# Side-chain swaps in a minibinder against a DUF393 protein

The starting design is a helical, 65-residue minibinder that rests its second and third helices against a DUF393 domain-containing protein from Janibacter melonis. All structures and binding effects here are computed predictions, presumably reasonable but never measured.

Target: MTPVLVYDGDCGMCTRAASLVSRRLRPSADTYDVEPSQALDLEALGLTTHQCEEALQWVGADGQVSSAQDAVARMLLASRSVVRPAGAALLLPGVNPLAGVVYRWVARNRHLFPGGTAACQLPPTP

Starting design: MSAEEMKKELKKLLKEAKKYPDETREKAYKVFYEFRKLKKAGKISKSQAKEIEDMAFDVLEEINN

Here is the predicted structure of the unmutated complex.
């Protein structure tokens, strides 16, 4: 299957990031899909609405789900060659946990980021 | 829904995004869904796909702005 990056379309920051990925990082429109979770059959992809509200999701060609900083890493590895080393770096044992901390901080504080994200809401806590 | 129909719908939605943000958002998600189906069926060129996708993102960004 074609890999898909799943973002929360109701979140302005997330939508802006997804737009940047699709326009600048993805080599062509058929390399992977960039889709709002609201436009997908999430059960068919092995995802829940809650997962997509909490973090970015990546469904690989084999159907494997990666979340948060792992989804970012996989997306970068599938992107243009100039950004692939950054994706590989995010998977390093020391770097990955730190990126996870940063990702969760950004996700908790999406409402603080400018650029039309006033409609974003914090995901429910587990 | 055809590629040309999607482009017309997205142009209309972009004009309506500020007036009817909730309705426009629902319609935009439907266009994303139909676009993905058309792309998987192989009925759309890479250049058409890029154009439609960019327009769809423009709609969502306008609503969220």
């Amino acid at each position: 299957m074609t890999p898909v990056l799943v973002y929360d379309g109701d979140c302005g920051m997330c939508t802006r990031a997804a737009s940047l990925v699709s326009r600048r990082l993805r080599p062509s429109a058929d390399t992977y899909d960039v889709e709002p979770s609201q436009a997908l059959d999430l059960e068919a992809l092995g995802l829940t609405t809650h997962q997509c509200e909490e973090a970015l999701q990546w469904v690989g060609a084999d159907g494997q789900v990666s979340s948060a900083q792992d989804a970012v890493a996989r997306m970068l590895l599938a992107s243009r060659s100039v950004v692939r080393p950054a994706g590989a770096a995010l998977l390093l044992p020391g770097v990955n946990p730190l990126a996870g901390v940063v990702y969760r901080w950004v996700a908790r504080n999406r409402h603080l980021f400018p650029g039309g994200t006033a409609a974003c809401q914090l995901p429910p806590t587990p | 829904m055809s590629a040309e129909e999607m482009k017309k719908e997205l142009k209309k939605l972009l004009k309506e995004a500020k007036k009817y943000p909730d309705e426009t958002r629902e319609k935009a998600y439907k266009v994303f869904y139909e676009f993905r189906k058309l792309k998987k069926a192989g009925k759309i060129s890479k250049s058409q796909a890029k154009e439609i996708e960019d327009m769809a993102f423009d709609v969502l960004e306008e609503i969220n702005n």

On binder helix 2, R25 and Y29 meet the target loop around D10, F32 lies on target P36, and R36 and K39 pair with target D33. On helix 3, F57 sits against target Y7, A18, S19 and S22, while D54, D58 and E61 surround target R23.

Each candidate is compared with the template, the best design so far. Swapped residues always belong to the binder, and the partners they contact to the target.

1. E53→L and F57→K replace a salt bridge to R26 and the ring lying against Y7, A18, S19 and S22. Predicted affinity weakens sharply, and the template stays. The binder cannot be placed reliably, so the cause is uncertain, but burying a charge where a ring sat is probably costly.

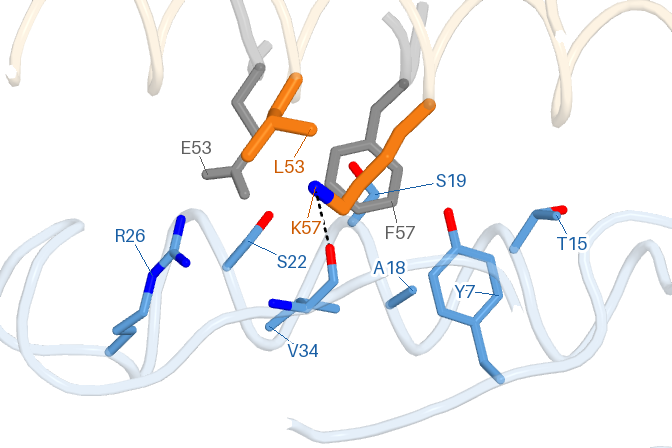
F57→K and E53→L, with old side chains gray and new ones orange, near target Y7, A18, S22 and R26 in blue. Dashes in these pictures mark polar contacts in a single prediction; some don't hold up in repeat predictions, and the text doesn't count them.

2. E61→D shortens an acid that bonds to S19 and R23, and N64→K alters a contact with G12. The candidate is modelled as a poorer binder and is dropped. K64 still meets G12, but D61 only grazes T15 and R16, apparently too short to reach the former partners.

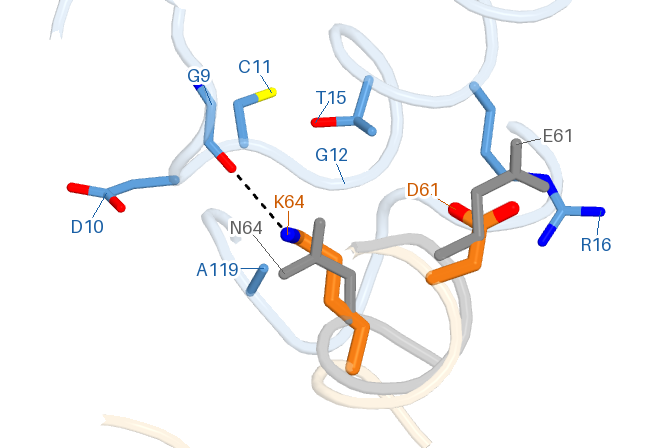
N64→K and E61→D near target G12, T15 and R16.

3. K12→R and E16→L change helix 1 positions without lasting target contact, while N64→Y changes the residue on G12. The predicted outcome is a gain of affinity, and all three enter the template. Y64 covers D10, C11, G12 and T15 and hydrogen-bonds to the G9 backbone. This broader fit plausibly explains the gain, though the helix 1 swaps may contribute.

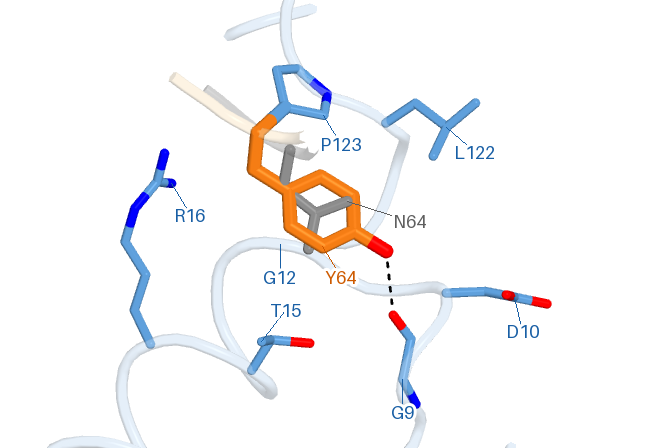
N64→Y near target G9, D10, G12 and T15.

4. L38→S and K40→R alter two helix 2 residues that have no regular target partner. With them, computed binding improves, and both are kept. S38 remains free, while R40 hydrogen-bonds to T2 and forms a salt bridge with D33. Arginine's reach toward this acid may help, although it is not tested alone.

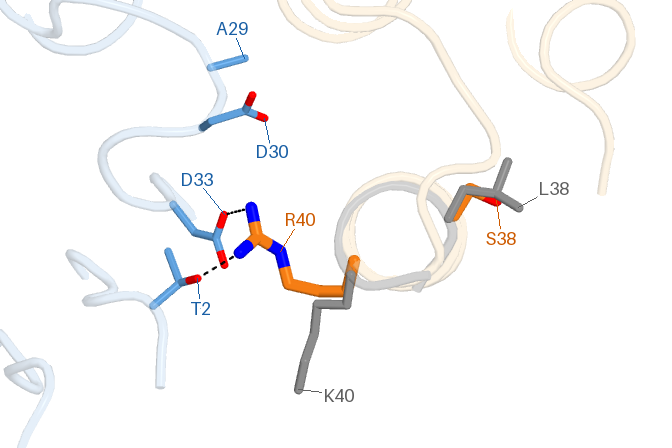
K40→R and L38→S near target T2, D30 and D33.

5. F35→H replaces a ring that brushes target E35, and S47→A changes a residue off the interface. This candidate is expected to bind worse and is set aside. Neither position gains a contact, but binder R36 shifts its salt bridge from target D33 to E35, possibly a poorer arrangement.

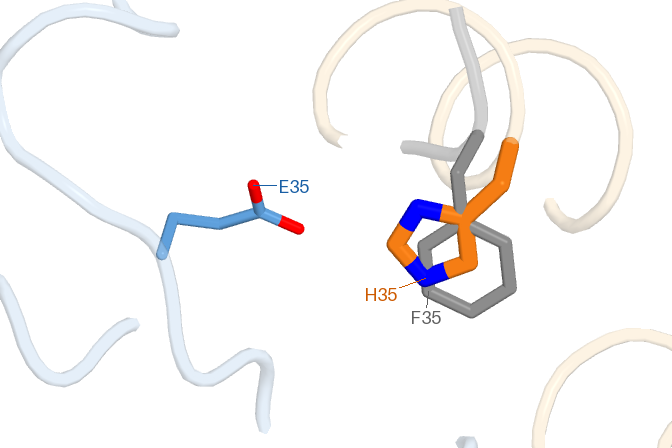
F35→H beside target E35.

6. R25→I replaces the arginine paired with D10, and Y64→W enlarges the ring spanning G9 to G12 and T15. Predicted affinity falls steeply, so neither is kept. W64 retains most of tyrosine's contacts, though not C11, while I25 hardly reaches the loop. The lost salt bridge is a likely contributor.

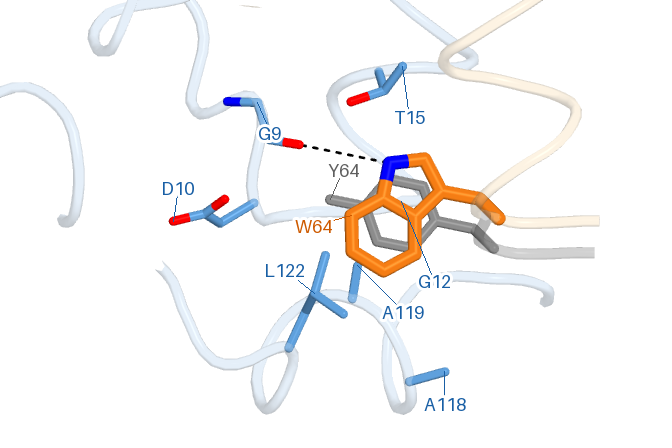
Y64→W near target G9, D10, G12 and T15.

7. Y33→K changes the residue on A39, and K39→F replaces a lysine bonded to D33 and the A29 backbone. The candidate is modelled as a much weaker binder and is discarded. K33 still touches A39, and F39 leans on A29 and D30. A ring cannot supply lysine's polar bonds, which may matter on this acidic patch.

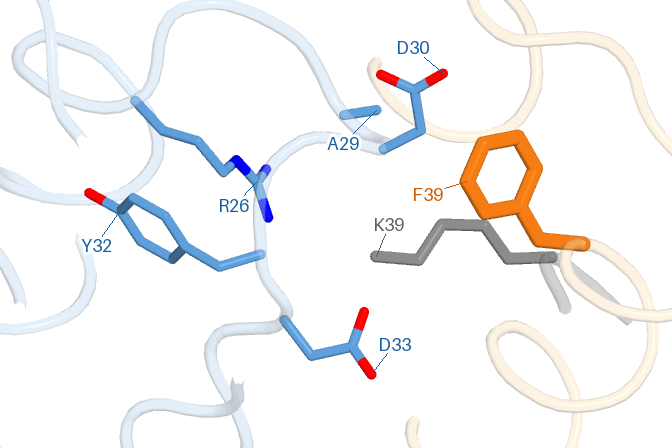
K39→F near target A29, D30 and D33.

8. F32→M, K46→R and D58→E alter the partners of P36, D30 and R23, respectively. The prediction is a large loss of affinity, leaving the template unchanged. M32 and R46 keep their partners, but E58 lets go of R23, and binder D54 loses its hydrogen bond there too. Preserving charge or hydrophobicity seems insufficient when shape changes.

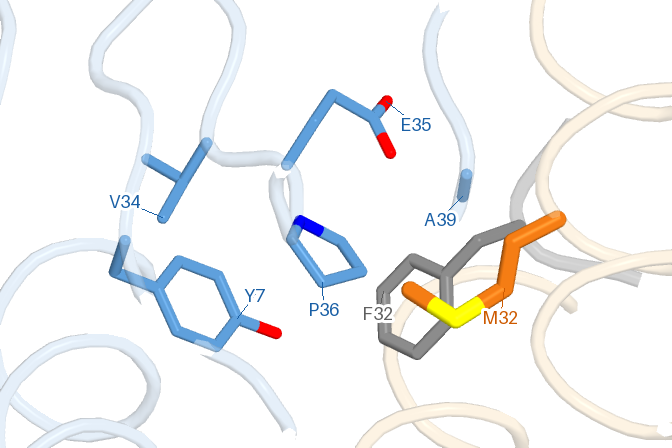
F32→M near target V34, P36 and A39.

9. Y29→P removes a ring contacting G9, D10, P36 and Q38, D54→W changes a neighbour of R23, and Y64→H changes the ring over G12. Together they make computed binding decline severely, and none is retained. No dependable binding arrangement emerges. Proline may distort helix 2 as well as erase tyrosine's hydrogen bonds, but the three effects cannot be separated.

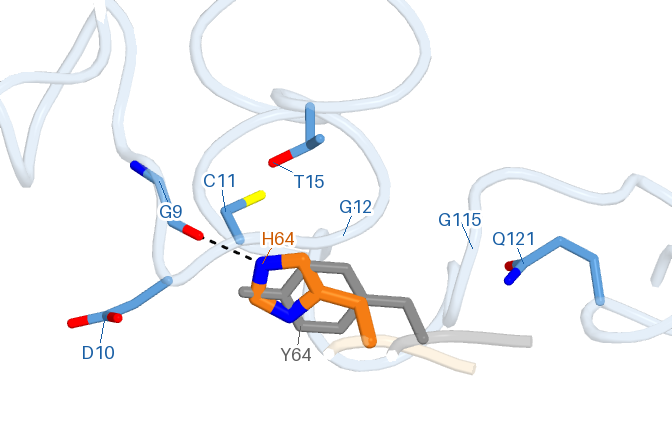
Y64→H near target G9, D10, C11 and G12.

10. F35→H revisits the light contact with target E35, I44→L changes a loop residue without a partner, and E53→A removes the salt bridge to R26. This candidate is predicted to bind better and becomes the template. H35 and L44 make no lasting contact, and A53 only skims S22 and R26. These contacts do not explain the gain, but that salt bridge appears dispensable.

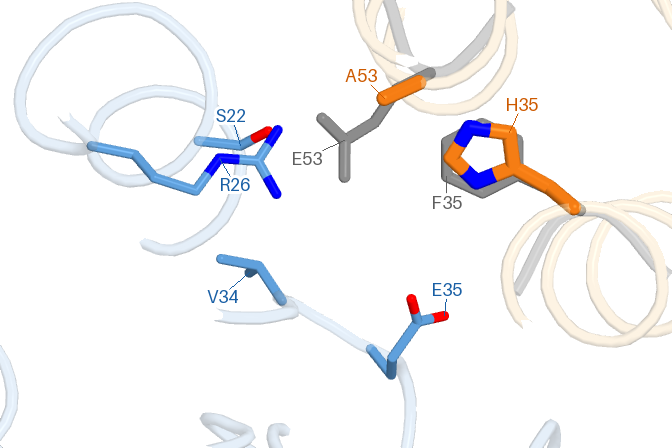
E53→A and F35→H near target S22, R26 and E35.

11. D54→E lengthens an acid lying against R23, and E61→K reverses the charge of a residue bonded to S19 and R23. Expected affinity weakens greatly, and the template stands. E54 still touches R23 but loses the hydrogen bond. K61 lies along R16 and S19, where nearby R23 probably repels it.

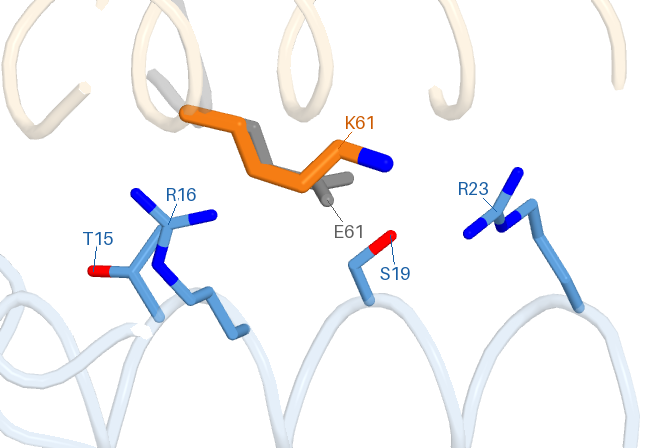
E61→K near target R16, S19 and R23.

12. R25→Y and Y29→L replace two partners of D10, while F57→V shrinks the residue touching Y7, A18, S19, S22 and V34. The modelled binder is badly compromised and goes no further. Y25 hydrogen-bonds to D10 without pairing charges, L29 loses its hydrogen bonds, and V57 reaches only A18 and S19. Weaker polar anchoring and thinner packing could both contribute.

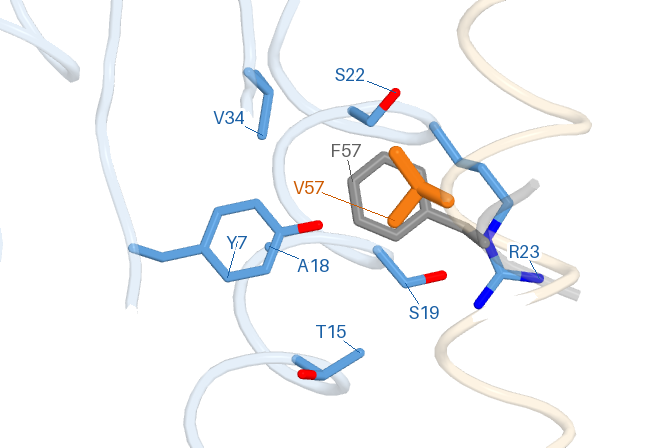
F57→V near target Y7, A18, S19 and V34.

13. K39→N replaces a partner of D33, F57→K the ring beside Y7, and Y64→N the ring over G12. The predicted outcome is a heavy loss, and all three are dropped. N39 disengages, K57 leaves Y7 and A18 and approaches positively charged R26, and N64 covers less of the loop. Any of these could hurt.

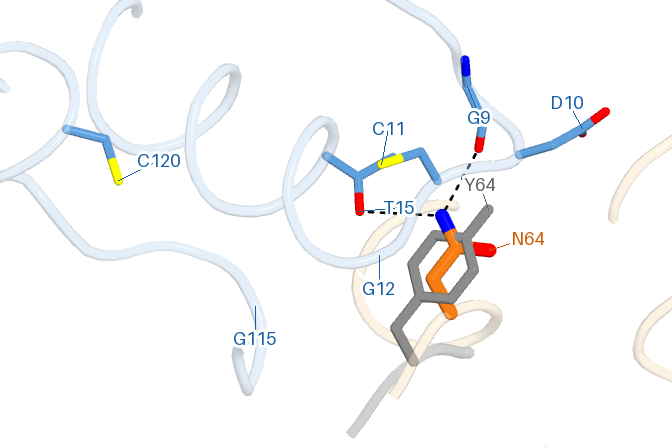
Y64→N near target G9, G12 and T15.

14. R36→A trims a side chain touching D33, E35 and L40, A49→I enlarges one grazing A29, and Y64→L replaces the ring bonded to G9. Computed binding declines sharply, so the template holds. The binder's placement becomes uncertain, but losing both arginine's salt bridge and tyrosine's broad contact is a plausible cause.

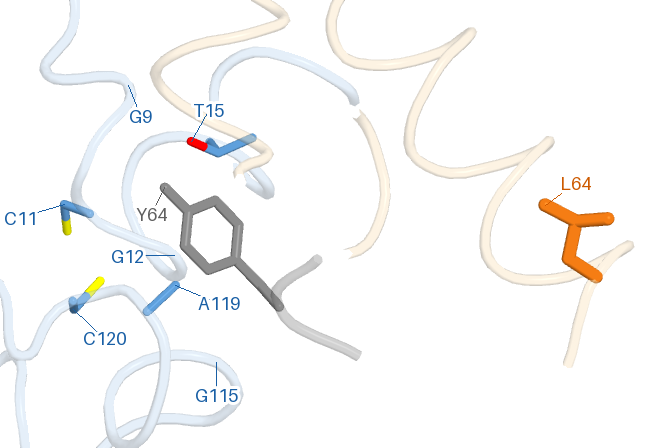
Y64→L, laid onto the earlier design's pose, near target G9, C11, G12 and T15.

15. K39→R changes the lysine bonded to A29 and D33, and Y64→D puts an acid in place of the ring covering D10 to G12. The candidate is expected to bind far worse and is not kept. R39 pairs with D30 instead, and D64 touches only G12. Aspartate offers little surface and may also be repelled by target D10.

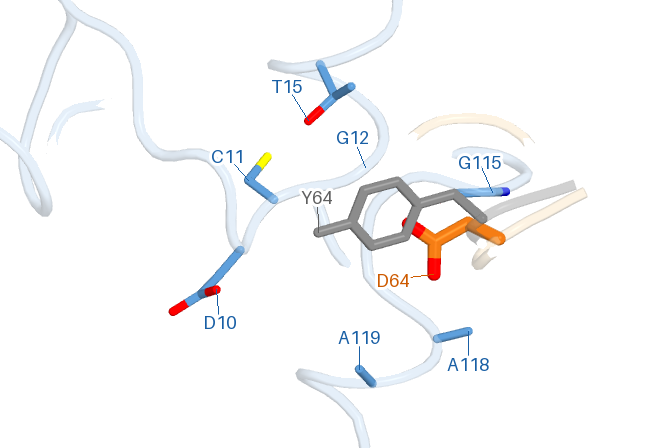
Y64→D near target D10, C11 and G12.

16. D54→Q and E61→K replace two acids contacting R23, and Y64→N restores the starting residue over G12. Predicted affinity is much weaker, and the template is retained. Q54 disengages, N64 covers less than tyrosine, and K61 bonds to S19 but brings positive charge near R23. Binder D58 also loses its salt bridge, suggesting that the acidic cluster around target R23 has come apart.

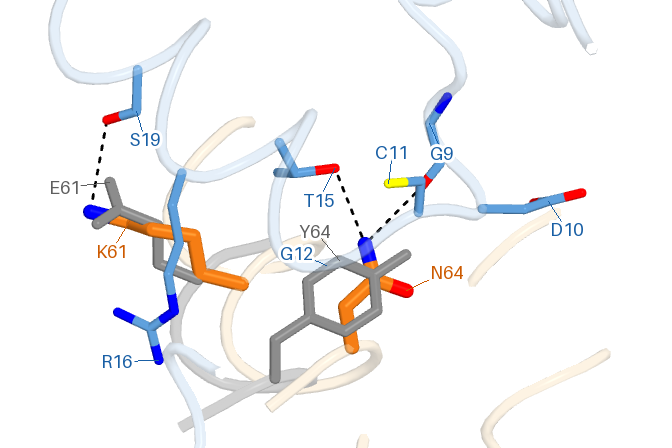
Y64→N and E61→K near target G12, T15, R16 and S19.

The best design overall is candidate 10, which is predicted to bind far better than the start and has a confidently modelled interface. It carries K12→R, E16→L, F35→H, L38→S, K40→R, I44→L, E53→A and N64→Y.

Final design: MSAEEMKKELKRLLKLAKKYPDETREKAYKVFYEHRKSKRAGKLSKSQAKEIADMAFDVLEEIYN

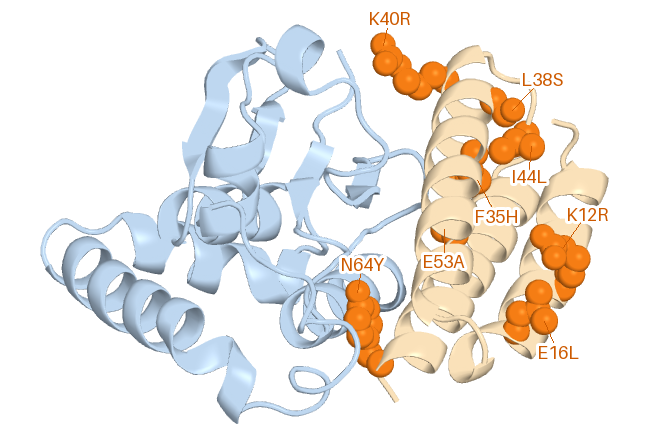
The final complex, with the target pale blue, the binder pale orange and side chains that differ from the start as orange spheres.

The predictions favor aromatic side chains at the main packing sites: binder Y29 and Y64 on the target loop around G9 and D10, F57 beside target Y7 and A18, and F32 on target P36. Tyrosine seems to suit the loop because it combines a broad ring with a hydroxyl that can bond to backbone.

They also favor complementary charges, with binder R25 facing target D10, binder R36 and K39 facing target D33, and binder D54, D58 and E61 around target R23. Binder position 53 can do without its acid, and the contacts of binder R40 do not persist in the final model.

Because swaps always come in groups, these preferences are inferences. The predictions argue against a small or charged residue at binder position 57, lysine at 61, proline at 29 and giving up tyrosine at 64, and they suggest caution even with same-charge swaps that alter the reach of a salt bridge.